# Side-chain changes in a nanobody designed against a Corynebacterium YlxR family protein

The starting design was a 115-residue nanobody (VHH) modelled against a YlxR family protein from Corynebacterium. It sat across a target helix and the neighbouring strands and loops, making contact mainly through CDR2 and CDR3.

Target sequence: MTDRHKHTPLRTCIATRQLQPQHTLLRCVVEVAERDDGHDGQNTLLIVPDPKRRKPGRGAWIQPTLDAWEIAEKRRAFARALKVSASAADAKPVRDYIASQSNTEEPVE

Starting binder sequence: QLQLVESGGGLVQAGGSMRLSCAASRNIDDIYVGWHRQAPGKQRELVAKIFIDATNYADSVKGRFTISRDNTKNTVYLQMNSLKVEDTAVYYCAAYDYFRRKTYWGQGTQVTVSS

The predicted pose of the binder on its target:
């Protein structure tokens, strides 16, 4: 392992499993919806983009392309990387962010 | 609960400029916000959107309109330059709450571009 990578932190993209510079990837984290009453006992989990890398908690790193997002969804890679139930996690915010950042104008319905 | 109030609309000559504001009742740093418009007899269409630091525009307004945000004022702006008669519409601010899966709309502001 060479020291030249210390200037550019590396992360594995959850979709491609490729090691690449951290600044080329989008960090994503889990957020939990809290209700005032908390009655249902069910919380909606969202997987949200953290482009400023300031949100607390475990991060998942993904190449910011719609293709990578589709792969991650198909393989349930967000849930695995973030250690949450795949059936409870919604990664649509990440998709919408990626779509908004590119020349591609339409998020998938 | 989120309330949105648009302002800044009015009458403007073709070729002119106008800035719309959308003031939110709470923090919008991580909320998807968009400007939509509806011309008479037409369907409402998305004009511009901003999500965190990502922006996107309809082809019909690219290069003429700029969406921006001032998080210290919980306000999203739409700067409209080189206005055309076909930009005449009611402009609506909308924000999407992913937890509630609900879109909140303002009441709209009229923009009229005269030739």
């Amino acid at each position: 392992m060479t020291d030249r990578h210390k200037h550019t932190p590396l992360r594995t993209c959850i979709a491609t499993r490729q090691l690449q510079p951290q600044h080329t990837l989008l960090r994503c984290v889990v957020e939990v919806a809290e209700r005032d009453d908390g009655h249902d006992g069910q919380n909606t989990l969202l997987i949200v983009p953290d482009p400023k890398r300031r949100k607390p908690g475990r991060g998942a790193w993904i190449q910011p392309t719609l293709d990578a997002w589709e792969i991650a969804e198909k393989r349930r890679a967000f849930a695995r990387a973030l250690k949450v139930s795949a059936s409870a996690a919604d990664a649509k915010p990440v998709r919408d962010y990626i779509a908004s950042q590119s020349n591609t104008e339409e998020p998938v319905e | 609960q989120l309330q949105l109030v648009e302002s800044g609309g009015g009458l403007v000559q073709a070729g002119g400029s106008m800035r719309l504001s959308c003031a939110a009742s709470r923090n919008i740093d991580d909320i998807y916000v968009g400007w939509h418009r509806q011309a008479p007899g037409k369907q409402r269409e998305l004009v511009a959107k901003i999500f965190i630091d990502a922006t996107n525009y309809a082809d019909s307004v690219k290069g003429r309109f700029t969406i921006s945000r001032d998080n210290t004022k919980n306000t999203v702006y739409l700067q409209m330059n080189s206005l055309k008669v076909e930009d005449t519409a009611v402009y609506y601010c909308a924000a999407y709450d992913y937890f509630r899966r609900k879109t909140y709309w303002g009441q709209g502001t009229q923009v009229t571009v005269s030739s």

Residues are numbered sequentially along each chain, not by an antibody scheme. In CDR2, Phe51 lay against Pro93, Asp96 and Tyr97 of the target helix, and Ile52 met target Pro49, Pro51 and Tyr97. Binder Asp53 hydrogen-bonded to Tyr97, while binder Ala54 and Asn56 both touched target Ser100. In CDR3, Tyr98 rested on target Leu46, Lys92, Pro93 and Asp96 and hydrogen-bonded to the last of these, and Phe99 covered target Glu31, Val32, Ala33 and Leu46. Asp30 of CDR1 formed a salt bridge with target Lys55 but also lay near the like-charged target Glu31.

Every structure and binding outcome described here came from computation, not experiment. Each mutant was made from, and compared with, the best design at that point, called the incumbent.

## Phe51Tyr + Phe99Trp

Phe51Tyr + Phe99Trp was predicted to be strongly deleterious. The mutant could not be placed reliably on the target, so its contacts were unknown. One change added a hydroxyl to the ring facing the target helix, and the other enlarged the ring beside target Val32 and Leu46. This mutant alone could not separate their effects.

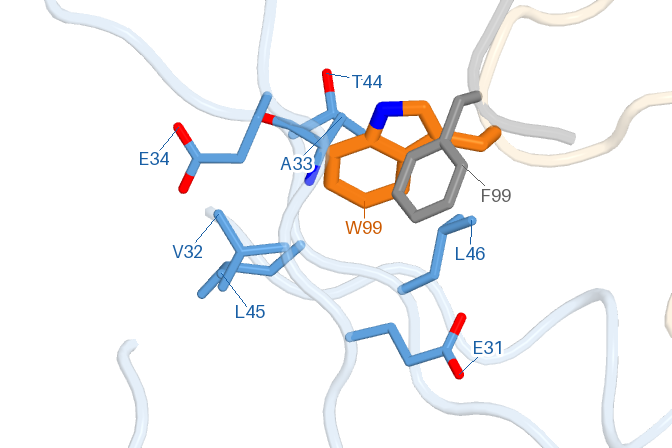
Phe99Trp is overlaid on the earlier design's pose near target Glu31, Val32 and Leu46, with the old side chain gray, the new one orange and target residues blue. In every panel, a dashed line is a polar contact in that particular model; the discussion ignores those that don't recur across predictions.

## Phe51Asn + Asp53Leu

The pair Phe51Asn + Asp53Leu was also predicted to be strongly deleterious, and no dependable binding mode emerged. Asparagine replaced a broad nonpolar surface against the helix with a small polar amide, while leucine lacked the carboxylate suited to hydrogen bonding with target Tyr97. Either loss could have mattered.

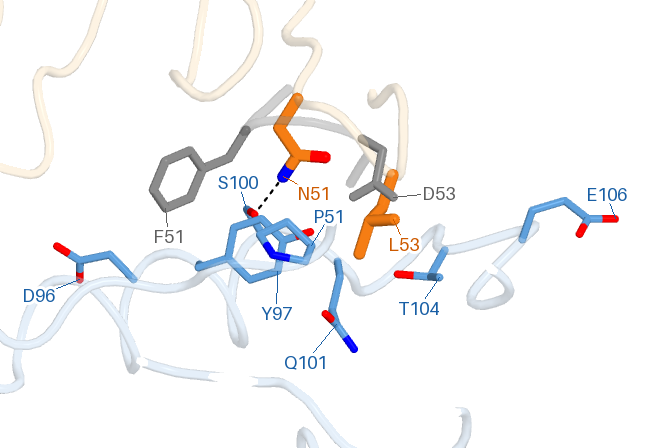
Phe51Asn + Asp53Leu is shown with target Pro51, Asp96, Tyr97 and Ser100.

## Ile52Leu + Tyr98Phe

For Ile52Leu + Tyr98Phe, the predicted effect was severely deleterious. Although both changes were conservative, the binder's position became uncertain. Leucine moved the branch point of the side chain facing target Pro49, Pro51 and Tyr97, and phenylalanine lacked a hydroxyl to offer target Asp96. Shape, hydrogen bonding or both may have suffered.

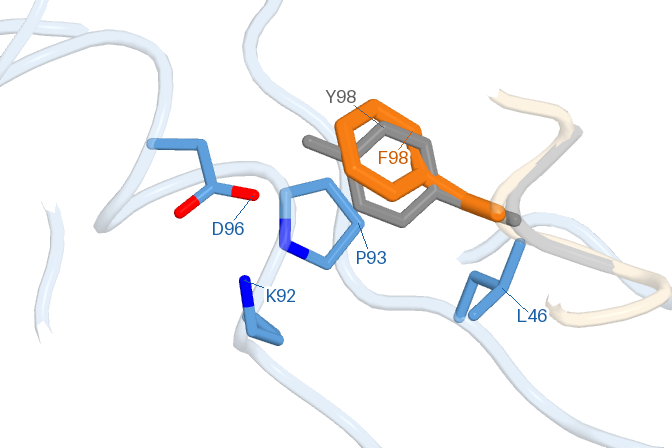
Tyr98Phe is overlaid on the earlier design's pose beside target Leu46, Lys92, Pro93 and Asp96.

## Ile52Val + Ala54Thr

Combining Ile52Val + Ala54Thr was predicted to be strongly deleterious. Both original residues had touched target Tyr97. The shorter valine may have left a gap there, and the branched threonine may have crowded the helix near target Ser100, but there was no trustworthy complex in which to check either idea.

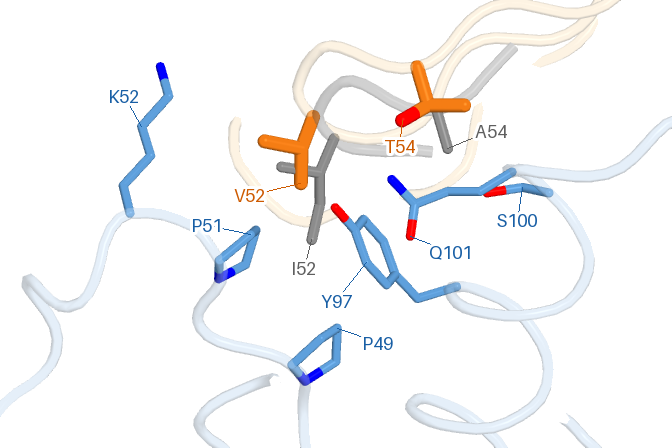
Ile52Val + Ala54Thr is shown with target Pro49, Pro51, Tyr97 and Ser100.

## Tyr98Phe

On its own, Tyr98Phe was predicted to be deleterious. The ring stayed against target Leu46, Pro93 and Asp96, but the hydrogen bond to Asp96 and the contact with target Lys92 disappeared. Elsewhere, binder Tyr32 reached target Pro107, and binder Tyr96 hydrogen-bonded to the backbone of target Val108, without making up the difference. Since only a hydroxyl had been removed, its bond to the target carboxylate probably helped anchor CDR3.

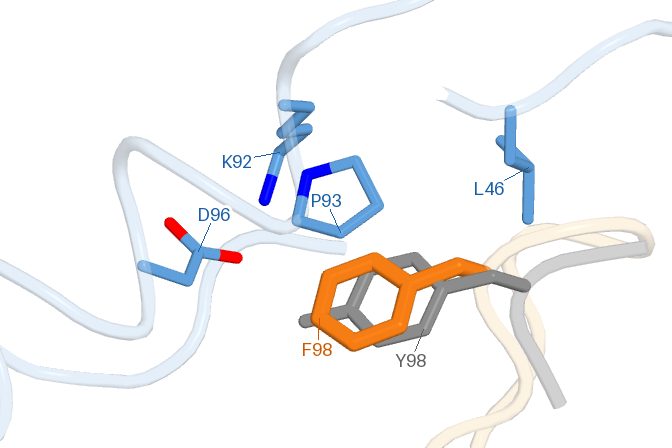
Tyr98Phe is shown among target Leu46, Lys92, Pro93 and Asp96.

## Asn56Arg + Tyr98Arg

Asn56Arg + Tyr98Arg was predicted to be highly deleterious, and the mutant had no well-defined placement. Arginine at binder position 98 could in principle have paired with target Asp96. However, it gave up the ring that had rested on target Leu46 and Pro93 and may have brought positive charge close to target Lys92. The part played by Asn56Arg could not be judged from this pair, and the starting design remained the incumbent.

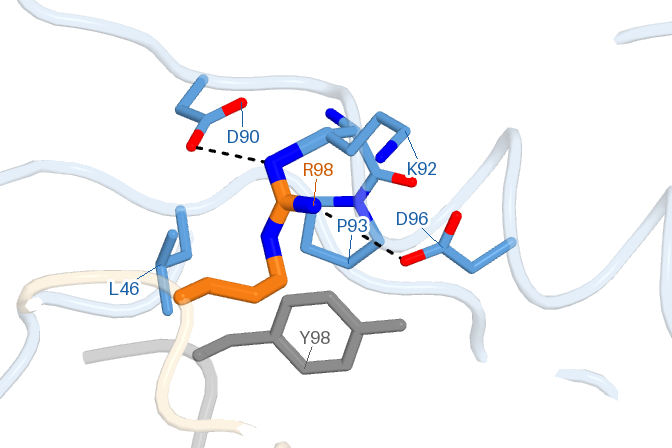
Tyr98Arg is shown with target Leu46, Asp90, Lys92, Pro93 and Asp96.

## Tyr32Leu + Phe99Trp

Tyr32Leu + Phe99Trp was predicted to be beneficial, and this mutant became the incumbent. Binder Tyr32 had made no consistent target contact, whereas Leu32 lay against target Asp96. Trp99 kept the contacts with target Glu31, Val32, Ala33 and Leu46 and extended to Thr44 and Leu45, as might be expected of the broader indole ring.

Either change could have supplied the gain. Tryptophan was evidently acceptable in this setting, so the earlier result for Phe51Tyr + Phe99Trp may have reflected the tyrosine at position 51, or a need for Leu32 alongside Trp99.

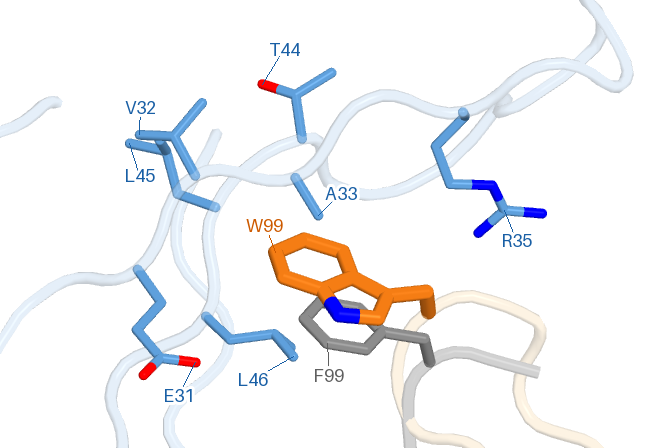
Phe99Trp is shown with target Glu31, Val32, Ala33, Thr44, Leu45 and Leu46.

## Ala54Trp

In the new incumbent, Ala54Trp was predicted to be strongly deleterious. The alanine had fitted against Tyr97, Ser100 and Gln101 of the target helix, and with tryptophan no reliable complex was obtained. The helix probably approached too closely to admit a large side chain, a reading also compatible with the earlier pair containing Ala54Thr.

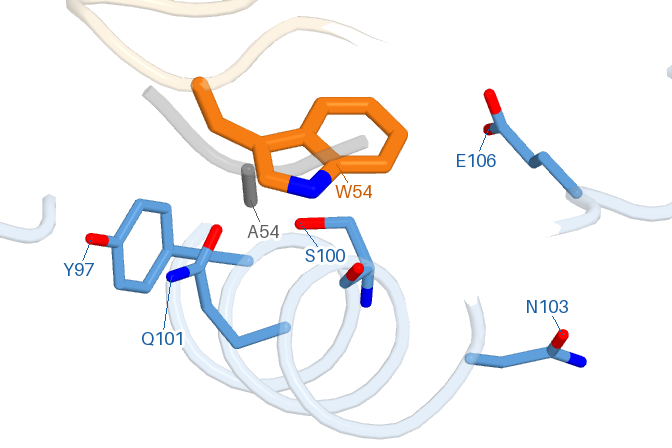
Ala54Trp is shown beside target Tyr97, Ser100 and Gln101.

## Arg101Lys

The change Arg101Lys was predicted to be neutral and was not retained. Binder Arg101 had contacted target Gln42, while lysine only grazed target Asn43 and Asp90. The arginine's contact therefore seemed to contribute little, although the role of the positive charge was not tested.

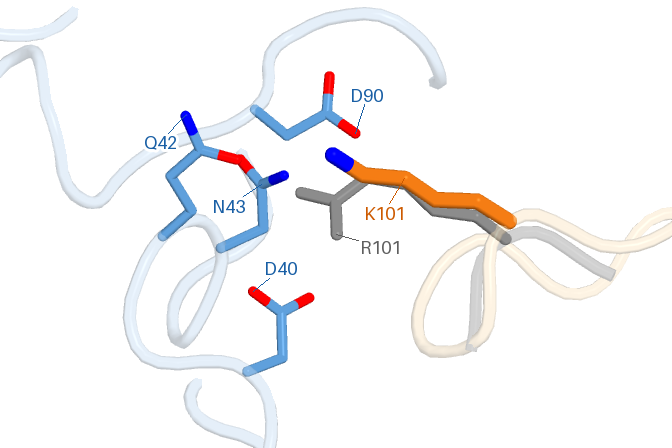
Arg101Lys is shown with target Asp40, Gln42, Asn43 and Asp90.

## Arg100Glu

A neutral effect was likewise predicted for Arg100Glu. Binder Arg100 had been close to target Arg35, so reversing its charge removed a potential repulsion, but the glutamate found no lasting partner on the target. Exposure to solvent may have made charge at this position unimportant. The incumbent kept Arg100.

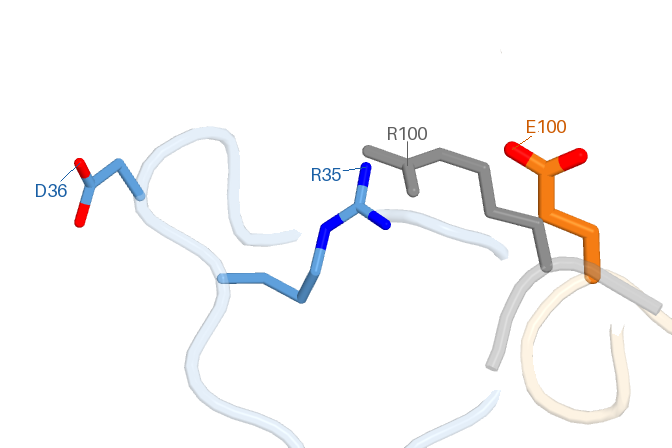
Arg100Glu is shown with target Arg35 and Asp36.

## Phe51Met

Phe51Met was predicted to be beneficial and was carried forward with Leu32 and Trp99. Methionine touched target Pro49, Pro93, Asp96 and Tyr97, just as phenylalanine had in the incumbent, so its contact partners did not explain the gain. Elsewhere, binder Tyr96 came to rest on target Lys92.

A flexible, nonpolar side chain may have fitted the prolines and tyrosine more closely and let the binder settle. A preference for nonpolar character would also fit the pairs containing Phe51Tyr and Phe51Asn, although neither isolated this position.

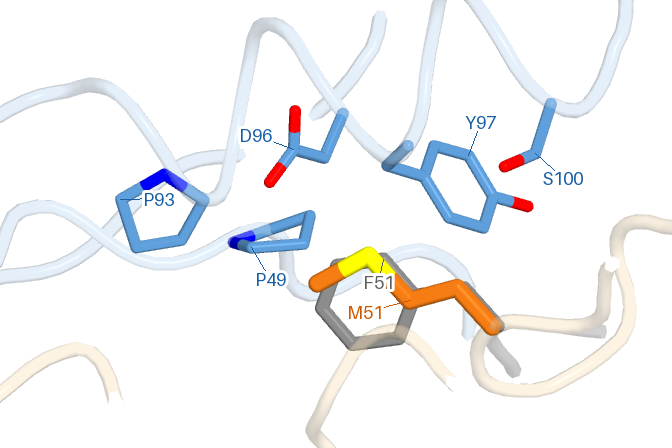
Phe51Met is shown among target Pro49, Pro93, Asp96 and Tyr97.

## Leu32Asp

Introducing Leu32Asp was predicted to be severely deleterious, and it left the binding mode unresolved. Leucine had lain against target Asp96, so an aspartate in its place would have brought negative charges together. Repulsion and the cost of shielding a carboxylate from water were plausible causes.

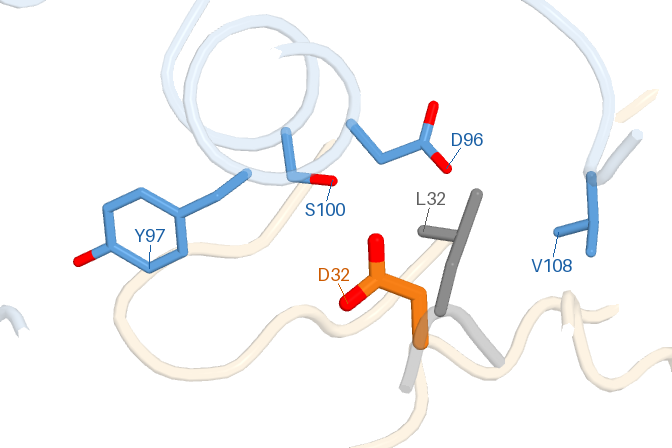
Leu32Asp is overlaid on the earlier design's pose near target Asp96, Tyr97 and Ser100.

## Asn56Arg

Asn56Arg alone was predicted to be neutral, leaving the incumbent unchanged. Arginine kept the contact with target Ser100, reached Thr104 and hydrogen-bonded to the backbone of Thr104 and Glu106. The binder's own Leu46 also met target Val108. These additions brought no net benefit, perhaps because ordering a long side chain and the target's terminal loop carried a cost. The result pointed to Tyr98Arg as the likelier liability in the earlier double-arginine mutant, although the backgrounds differed.

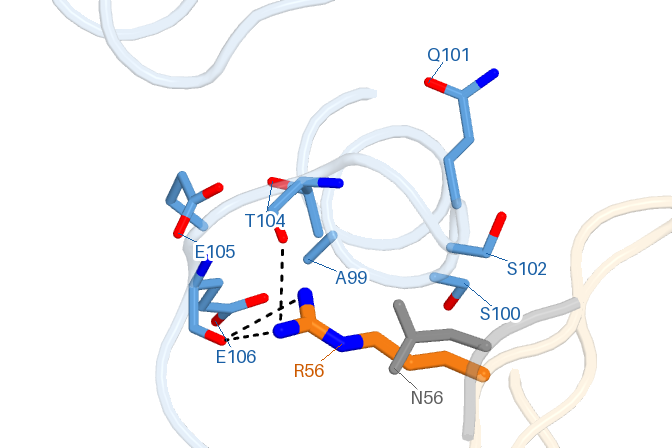
Asn56Arg is shown with target Ser100, Thr104 and Glu106.

## Tyr98Phe in the Leu32, Met51 and Trp99 background

In this background, Tyr98Phe was predicted to be strongly deleterious. As before, the ring remained on target Leu46, Pro93 and Asp96 but lost the Lys92 contact and the hydrogen bond to Asp96. No new contacts appeared elsewhere, which may partly explain the larger penalty. The repeated loss supported a role for the tyrosine hydroxyl.

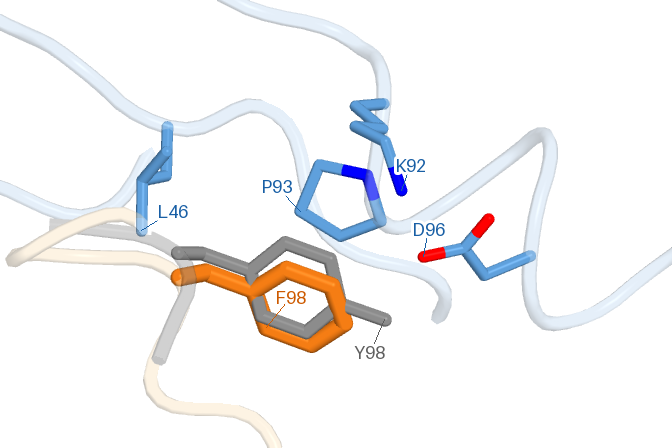
Tyr98Phe is shown beside target Leu46, Lys92, Pro93 and Asp96.

## Gly34Ile + Met51Phe

The mutant Gly34Ile + Met51Phe was predicted to be deleterious. Neither glycine nor isoleucine at binder position 34 engaged the target consistently, and the restored phenylalanine touched the same residues as methionine. Undoing Phe51Met could have been enough to account for the decline, so the effect of Gly34Ile remained unknown.

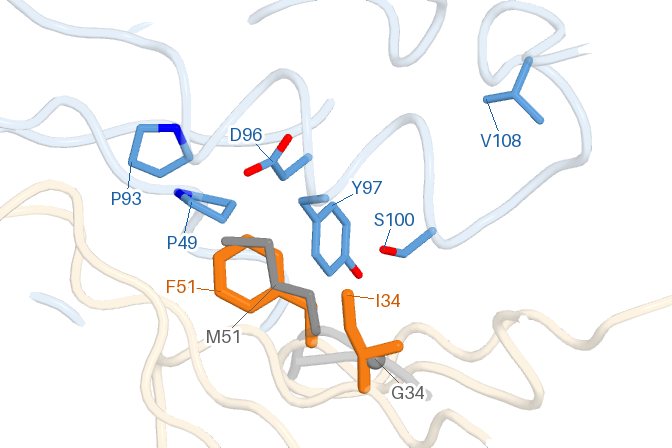
Gly34Ile + Met51Phe is shown with target Pro49, Pro93, Asp96 and Tyr97.

## Leu32Asn + Tyr96Lys

Leu32Asn + Tyr96Lys was predicted to be strongly deleterious, and its position on the target could not be established. Asparagine replaced the nonpolar side chain touching target Asp96. Lysine replaced the binder ring that had rested on target Lys92, potentially setting like charges side by side. Either change might have been responsible, and neither was kept.

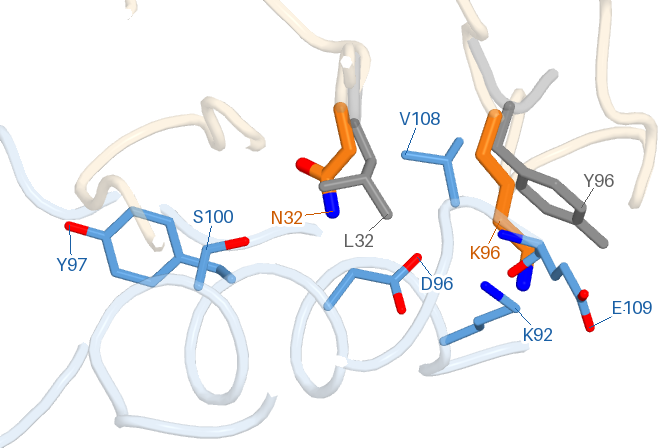
Leu32Asn + Tyr96Lys is overlaid on the earlier design's pose near target Lys92, Asp96 and Tyr97.

## Final design

The best design in the series carried Tyr32Leu + Phe51Met + Phe99Trp. It ranked far above the starting design in predicted binding, and its interface was modelled with confidence.

Final binder sequence: QLQLVESGGGLVQAGGSMRLSCAASRNIDDILVGWHRQAPGKQRELVAKIMIDATNYADSVKGRFTISRDNTKNTVYLQMNSLKVEDTAVYYCAAYDYWRRKTYWGQGTQVTVSS

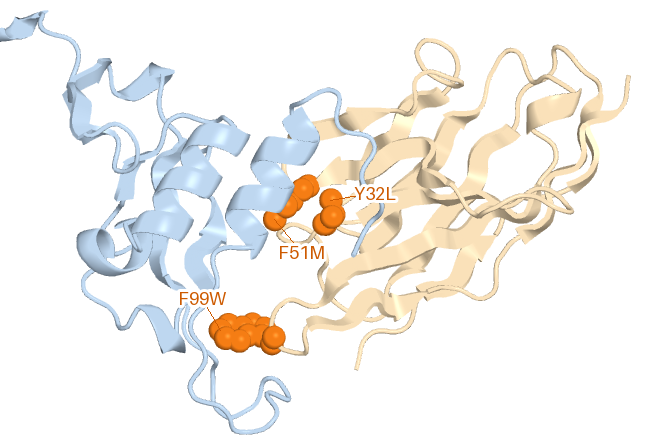
The whole final complex is shown with the target pale blue, the binder pale orange and the side chains that differ from the start as orange spheres.

## What the predictions favored against this target

The modelled interface centred on the target helix spanning Lys92 to Gln101. The predictions favored tyrosine at binder position 98, with its ring on target Leu46 and Pro93 and a hydrogen bond to Asp96. At binder position 51 they preferred flexible, nonpolar methionine to phenylalanine, and at position 54 a small residue. Leu32 and Trp99 were favored as a pair, with leucine against target Asp96 and the indole spread over target Glu31 to Ala33, His39 and Thr44 to Leu46.

The best design also kept binder Ile52 against target Pro51 and Tyr97, binder Asp53 hydrogen-bonded to Tyr97, binder Tyr96 on target Lys92, and binder Asp30 paired with target Lys55. None of these was tested by a single change. The changes tried singly at binder positions 56, 100 and 101 made little predicted difference, even when they added hydrogen bonds or removed a like-charge pairing.

The predictions argued most directly against removing the hydroxyl at binder position 98, adding bulk at 54 or placing a negative charge at 32. With less certainty, because the evidence came from paired changes, they also disfavored polar groups at 51, reshaping Ile52, and positive charges at 96 or 98 near target Lys92.